Engineer: The target is 3-dehydroquinate dehydratase from Bacteroidota: MNVFIINGVNLGQLGTREVDIYGHLSFDEYLRDLVNQYPDVNIDYLQEDDEGELAQAIAEARDYAGIILNPGAFTHTSVAVADAIRTTPCPVVEVHLSNIFGREPYRLRNMVSSYCIGSICGLGLDGYRLALEHILKKCSTR

The starting minibinder is: HDYANLSPEEEVVIKAADDIVMDVLELFKGFLQEAAKNGGTNDDVLAKTYAILDERMQALKAELGAKYADLIEEYKEDFKSFLKDDLLQ

The two are predicted to dock like this:
């Protein structure tokens, strides 16, 4: 089973403020631990700051049981990312570490969520594991 | 600022400021496209965007008076940081 984790713009510092599961882990440390927890799952990872390259990676994704996508700020601004989600044959679960609904009003504009199969917000780095569990359950009921 | 707990008057002020922000965001996206085509820099795009944002927010503060000037300024500065630190970084 293949799952693709994609982090969008300015997400290199994810996990520096989140202490819920693994203490003060960087995203790279979190991802390594996540891979070790799911040895039967192939987890591919991309971090991409460029809007066009991010959209292309989503749109070209093939043979994944799901994409776990944190678009960063492109969530609020990017038609290209939204169109890529509509184009990919892979189901997309949206993830945000913070509760974006409790922030500045310009963050309430969301270009992408309506095209995702679901969204997980405000649960820190654990949001990625929860998205992965959903994808795994979805595949096990085929 | 705590945007989740605005008074009714503050909600009206923030709505007006957010209308400016939404318009400026579309201009910013256009400036980015032009810079990509013409070899311009992100710093040039930010400078142009900030100038327009500052001008429009100053006009809003003049219209609404001093009572809400700090709230408008804070919202403006939050959006500047969003463009620079969240979208371009």
């Amino acid at each position: 089973m293949n799952v693709f984790i994609i982090n969008g713009v300015n997400l290199g510092q994810l996990g520096t403020r989140e202490v819920d599961i693994y203490g003060h882990l960087s995203f790279d440390e979190y991802l390594r631990d996540l891979v070790n927890q799911y040895p039967d799952v192939n987890i591919d990872y991309l971090q991409e700051d460029d809007e066009g390259e991010l959209a292309q990676a989503i749109a070209e994704a093939r043979d994944y049981a799901g994409i776990i996508l944190n678009p960063g700020a492109f969530t609020h601004t990017s038609v290209a990312v939204a169109d890529a989600i509509r184009t990919t044959p892979c189901p997309v679960v949206e993830v945000h570490l913070s509760n974006i609904f409790g922030r500045e009003p310009y963050r309430l504009r969301n270009m992408v969520s309506s095209y995702c199969i679901g969204s997980i917000c405000g649960l820190g780095l654990d949001g990625y594991r929860l998205a992965l569990e959903h994808i795994l359950k979805k595949c096990s009921t085929r | 600022h705590d945007y989740a707990n605005l008074s009714p008057e503050e909600e009206v002020v923030i709505k007006a400021a957010d209308d400016i922000v939404m318009d400026v965001l579309e201009l910013f996206k256009g400036f980015l496209q032009e810079a990509a085509k013409n070899g311009g820099t992100n710093d040039d795009v930010l400078a142009k965007t900030y100038a327009i944002l500052d001008e429009r927010m100053q006009a809003l503060k003049a219209e609404l008076g001093a009572k809400y000037a700090d709230l408008i300024e804070e919202y403006k500065e939050d959006f500047k940081s969003f463009l620079k630190d969240d979208l371009l970084q």

None of these binders has been made or tested, so all structures and binding effects are predictions.

The first round is Y75L/F79W. Does it bind better or worse than the starting design?

Analyst: Worse; predicted binding drops. Both substitutions are in the binder's third helix, one shrinking an aromatic side chain and one enlarging it. Neither design docks reliably, so contacts can't explain the drop. The starting design remains the parent.

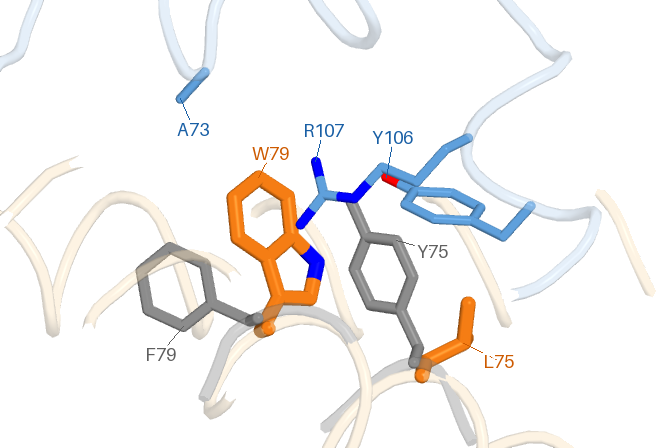
Y75L/F79W near target A73, Y106 and R107, with old side chains overlaid in gray, new ones in orange and target residues in blue. Each close-up shows one of several predicted models, with close polar atoms joined by dashes; the text follows the consensus of the predictions, so the two can differ.

Engineer: Does I14M/K29Y/F79V give the target a stronger partner?

Analyst: No, a weaker one is predicted. The binder's first helix trades a charge for a ring at 29, and its third loses a ring at 79. Placement is still uncertain, so no contact can be blamed.

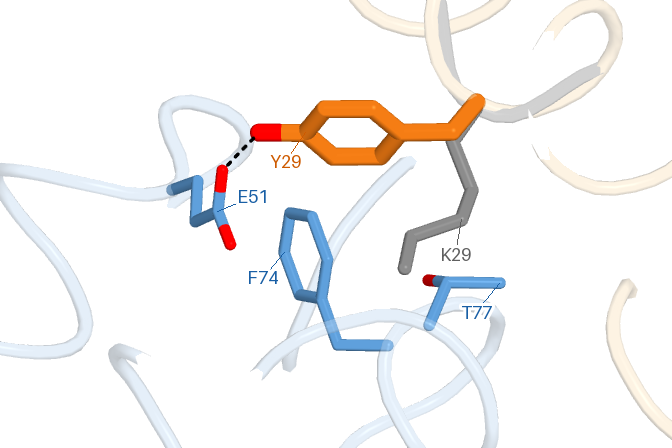
K29Y near target E51, F74 and T77.

Engineer: What does Y3W/A62K do to affinity?

Analyst: It leaves predicted affinity about the same. W3, in the binder's opening loop, lies against target R103, E104 and P105, while K62 in its second helix makes no lasting contact. Those new contacts bring no clear advantage, and the parent stays.

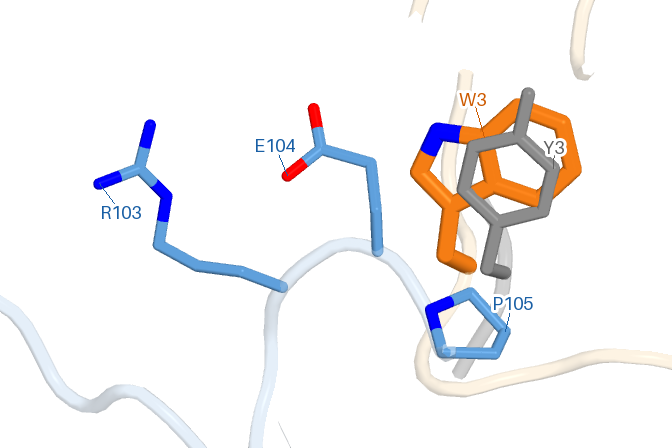
Y3W beside target R103, E104 and P105.

Engineer: Is K29V/D78S worth ordering over the parent?

Analyst: Yes, predicted binding improves greatly, and this becomes the parent. The binder now has a defined pose. Its V29 rests against target F74 and T77, and its S78 hydrogen-bonds to target Y106 through backbone and side chain. Valine plausibly suits that largely nonpolar patch better than lysine, while serine removes a negative charge near target E104. This round can't divide the credit.

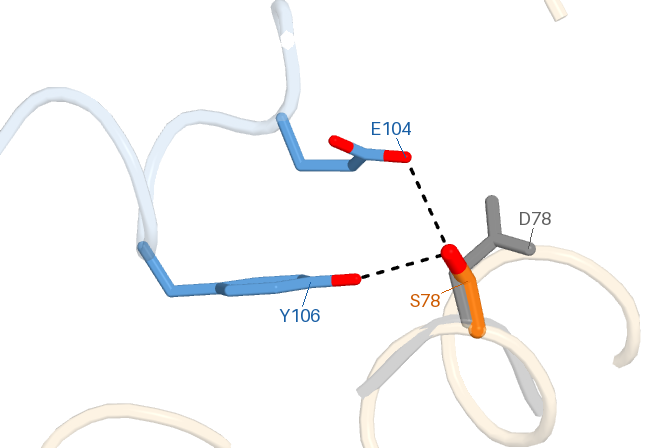
D78S near target E104 and Y106.

Engineer: Would Q33N/Y75M/F79D make a stronger partner?

Analyst: No, a far weaker one in the prediction, with no dependable pose. In the parent, Q33 hydrogen-bonds to the target's E51 backbone and touches its F74. The binder's Y75 covers target P105 and Y106, and its F79 also meets Y106. Shortening the amide and removing both rings probably strips away too much of that fit.

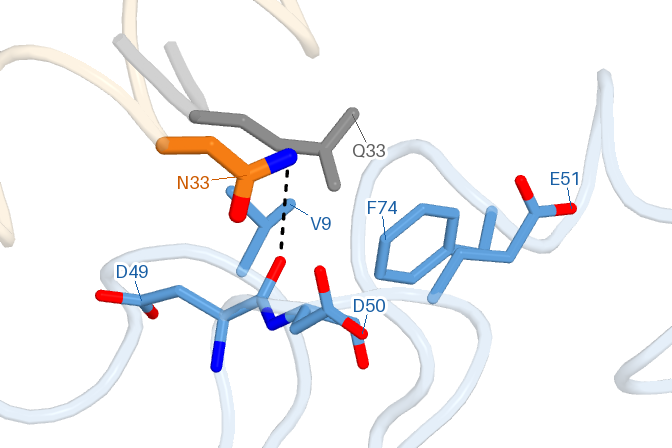
Q33N near target D49, E51 and F74.

Engineer: How does L32N/F82M affect affinity?

Analyst: It sharply reduces computed affinity. Binder L32 sat against target V9 and N10; asparagine gains a hydrogen bond to N10 but lets go of V9. Binder F82 contacted target H76, Y106 and R107, and methionine misses H76. The binder's V29 also loses its patch. New polar bonds apparently don't repay the lost nonpolar contact.

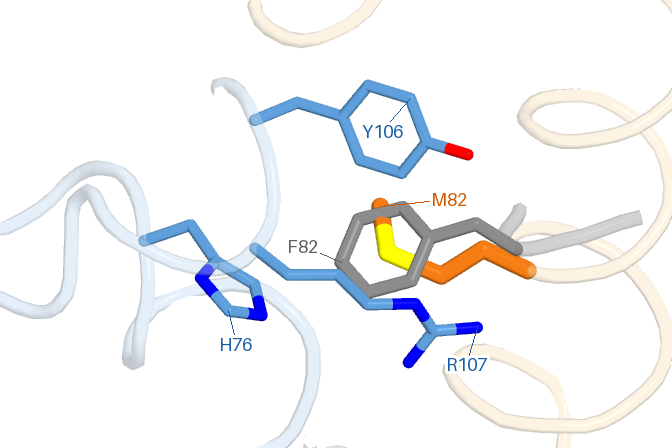
F82M beside target H76, Y106 and R107.

Engineer: Does V21I/L25W/V29L bind better or worse?

Analyst: Much worse, as modelled. All three enlarge side chains on the binder's first helix, and the pose moves. I21 keeps target Y106, but W25 leaves target T77 for H76, Y106 and R109, and L29 leaves F74 and T77 to graze R109. The salt bridges from binder D2 and D18 break, though its E26 gains one. This face seems to have little room for extra bulk.

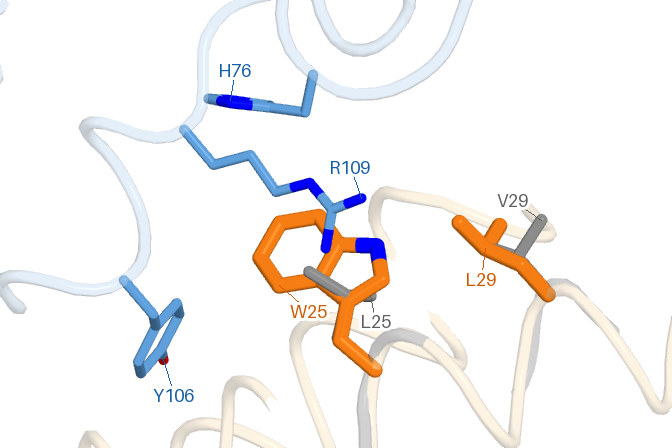
L25W/V29L near target H76, Y106 and R109.

Engineer: Is V29Y/F82E/L87Y a stronger partner than the parent?

Analyst: No, it's predicted to be far weaker, and docking becomes uncertain. Tyrosines replace the binder's valine against target F74 and T77 and its leucine against target A73, while an acid replaces the ring beside target H76, Y106 and R107. Crowding and lost hydrophobic contact are both plausible causes.

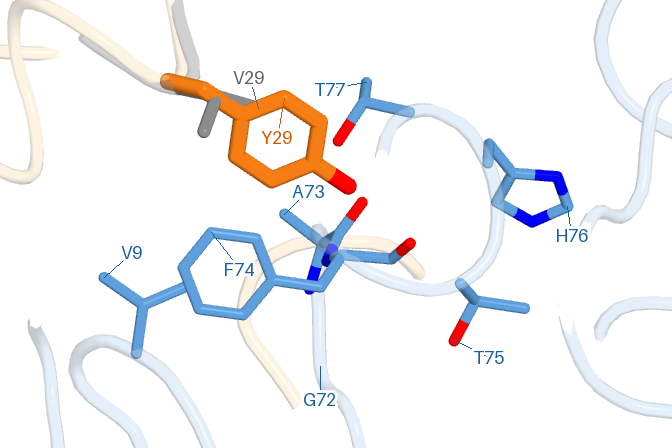
V29Y laid onto the parent's pose, near target A73, F74 and T77.

Engineer: What happens to affinity with A36V/F79W?

Analyst: Predicted affinity falls steeply, again without a settled pose. Binder A36 lay against target D49, and binder F79 against target Y106. Both replacements stay hydrophobic but grow, so at least one site may be too tight for them.

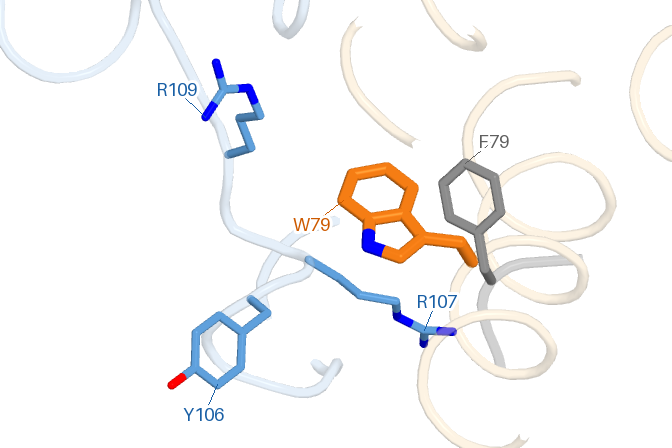
F79W near target Y106, R107 and R109.

Engineer: Should I expect better or worse binding from D23A/V29A/S78D?

Analyst: Worse; modelled binding drops. Binder position 23 makes no consistent contact either way. A29 keeps target T77 but no longer reaches F74. D78 keeps the backbone bond to target Y106, loses serine's side-chain bond, and brings like charge near target E104. Either loss could matter. A pose survives with D78, hinting that the aspartate wasn't the starting design's only obstacle.

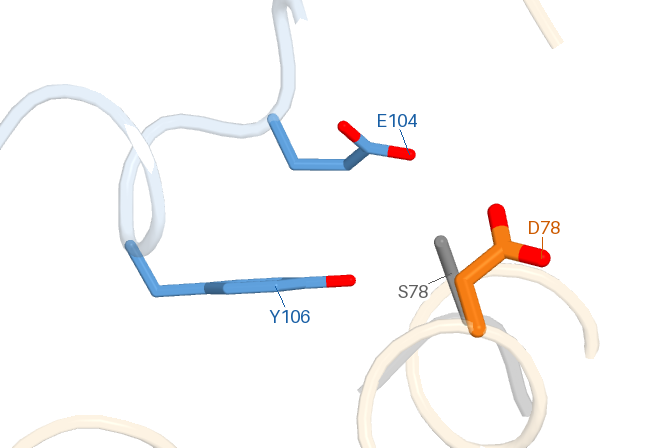
S78D beside target E104 and Y106.

Engineer: Does the target get a stronger partner in D2E/F79M?

Analyst: No, a weaker one is expected. Binder E2 preserves the salt bridge to target R103, and M79 preserves both the backbone bond and the contact with target Y106. The contacts don't explain the drop, though a flexible methionine may fit less snugly than a ring.

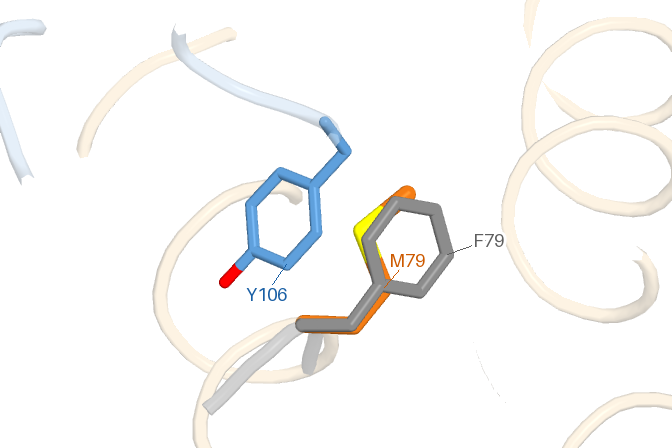
F79M beside target Y106.

Engineer: What does L32V/D86E do to affinity?

Analyst: It reduces it, by prediction. Binder V32 still touches target V9 and N10. Binder E86 keeps the salt bridge to target R107, but now bonds to S98 through its backbone. Elsewhere, binder V29 loses target F74 and T77, as it did in the L32N variant, so leucine at 32 may help seat the first helix.

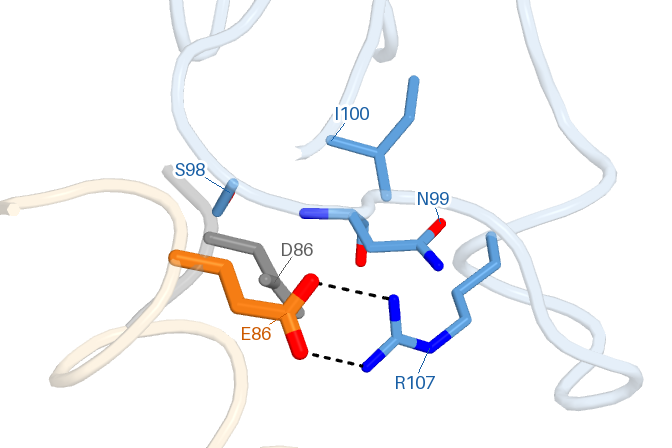
D86E near target S98, I100 and R107.

Engineer: Would you order D18E/A36S/D86L ahead of the parent?

Analyst: No, predicted binding drops a long way. Binder E18 still touches target P105 but loses the salt bridge to R109. Binder L86 contacts target A73, giving up the bonds to S98 and R107. Serine at 36 adds a hydrogen bond to target D49, which seems poor compensation for uncoupling those arginines.

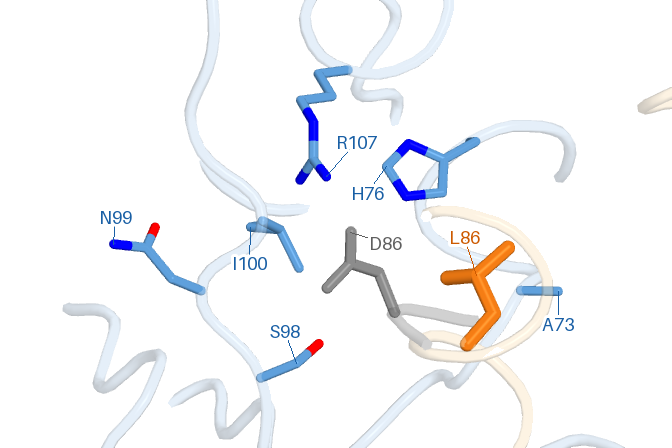
D86L near target A73, S98 and R107.

Engineer: Does E26R/L87E make a stronger partner?

Analyst: No, the prediction is a much weaker one. Binder E26 touched target T77, whereas arginine finds no stable contact. Binder L87 sat on target A73; glutamate instead meets N70 and hydrogen-bonds to H96. The binder repositions, and its D86 loses target S98 and R107, so the new bond appears to come at the expense of established ones.

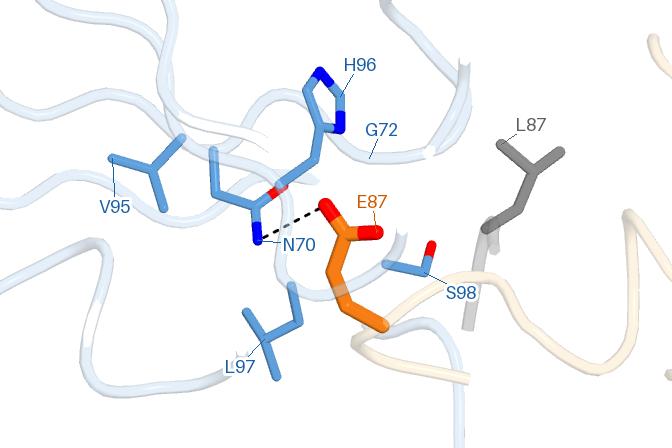
L87E near target N70, H96 and S98.

Engineer: Where does A4D/I14V/Q33M take affinity?

Analyst: It raises predicted affinity, making this the new parent. Binder A4 merely touched target R103; aspartate forms a salt bridge with it, as binder D2 loses its own. Position 14 only brushes target P105 before and after. M33 gives up the hydrogen bond to the target's E51 backbone and lies along E51 and F74, a reasonable setting for a long nonpolar chain. Binder L32 and N42 also gain contacts with target N10. No one substitution can be credited.

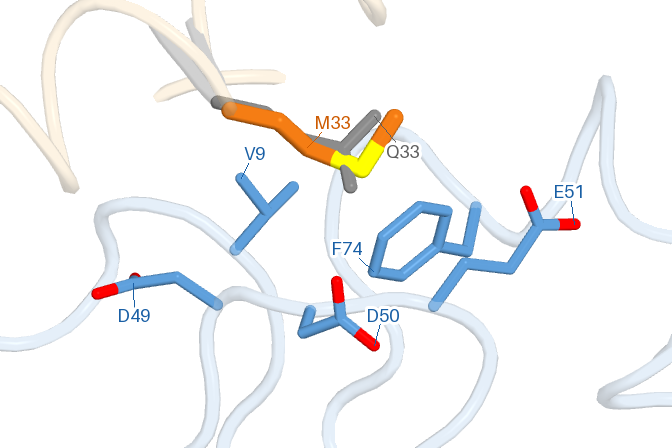
Q33M near target D49, E51 and F74.

Engineer: Does M22L/Y75L/L87F bind better or worse than this parent?

Analyst: Far worse, the prediction says. Binder L22 keeps target R109, but L75 only skims P105, where tyrosine covered P105 and Y106. Binder F87 reaches beyond target A73 to L11 and G72, with backbone bonds to L11 and G12, while hydrogen bonds to target N10 vanish. Losing the tyrosine or rearranging the contacts around N10 could outweigh those additions.

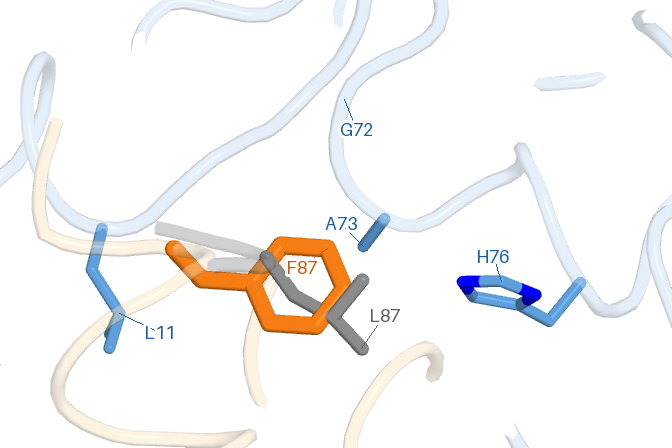
L87F beside target L11, G72 and A73.

Engineer: Is Y3K/M22Q a stronger partner?

Analyst: No, a roughly equivalent one is predicted, so the parent stays. Binder K3 drops tyrosine's contacts with target R103 and E104, while Q22 still lies against target R109. Some contacts with target N10 and S98 go too. Together with the Y3W variant, this suggests binder position 3 is tolerant.

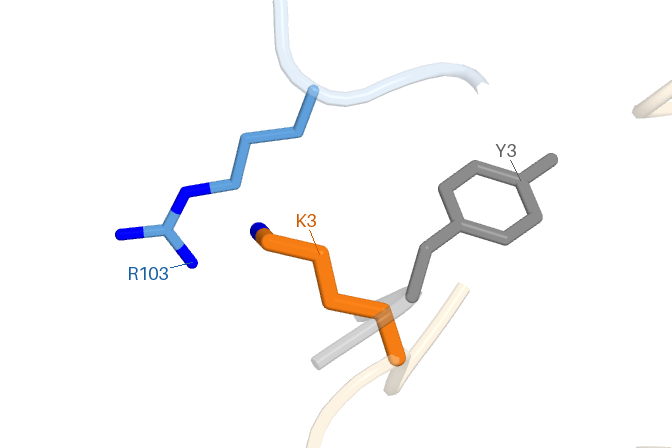
Y3K near target R103.

Engineer: What does F79M/D85Y/D86Q do to affinity?

Analyst: It greatly reduces expected affinity. Binder M79 touches target Y106 but lacks the backbone bond. Binder D85 and D86 formed salt bridges with target R17 and R107 respectively, and both hydrogen-bonded to S98. Now Y85 just leans on S98, and Q86 hardly reaches target G72, A73 and I100. Neutral side chains can't supply the charge pairing, a likely part of the loss.

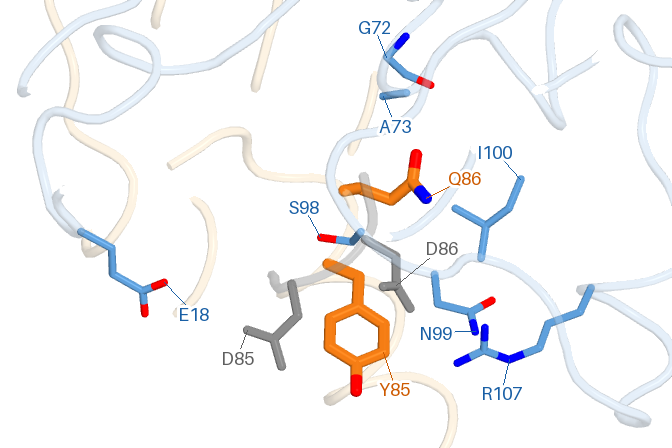
D85Y/D86Q near target S98, I100 and R107.

Engineer: And L32I/L88I, better or worse?

Analyst: Worse; computed binding drops. Binder I32 keeps target V9 and N10 but loses the backbone bond to N10. Position 88 stays marginal, moving from target L11 and L14 to N10. Binder N42, D85 and Q89 each lose an interaction too. Isoleucine branches closer to the backbone than leucine, which may disturb the fit at 32, as valine might have.

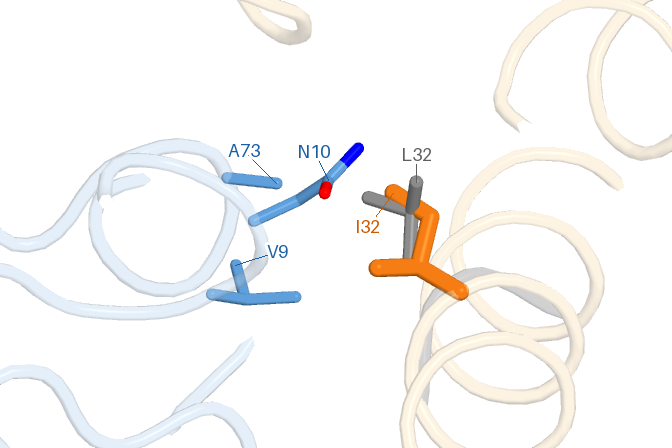
L32I beside target V9, N10 and A73.

Engineer: Which design comes out best overall?

Analyst: The parent carrying K29V/D78S plus A4D/I14V/Q33M. It is predicted to bind far better than the starting design, with a well-defined interface: HDYDNLSPEEEVVVKAADDIVMDVLELFVGFLMEAAKNGGTNDDVLAKTYAILDERMQALKAELGAKYADLIEEYKESFKSFLKDDLLQ

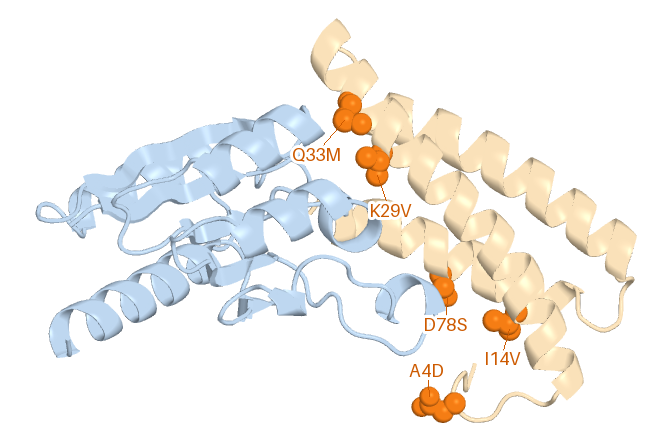
The final complex, with the target pale blue, the binder pale orange and side chains changed from the start as orange spheres.

Engineer: What does this target want from a binder?

Analyst: The predictions favor closely sized nonpolar side chains, flanked by acids that meet the target's arginines. Substitutions always came in groups, so preferences at single positions are inferences.

On the binder's first helix, that means compact V29 against target F74 and T77, L25 against T77, L32 against V9 and N10, M33 along E51 and F74, and small A36 beside D49. On its third helix, Y75, F79 and F82 gather around target Y106, small neutral S78 avoids repelling target E104, and L87 covers target A73.

The favored charges are binder aspartates at 4, 18, 85 and 86, paired with target R103, R109, R17 and R107 respectively. Binder N42 adds a hydrogen bond to target N10, and binder Q89 bonds to target N70 and the L97 backbone. Binder positions 3 and 22 look more forgiving.

The predictions argue against extra bulk at binder positions 25, 29 and 36, replacing the third helix's interface rings, neutralizing the paired aspartates, and trading an established nonpolar contact for a lone hydrogen bond.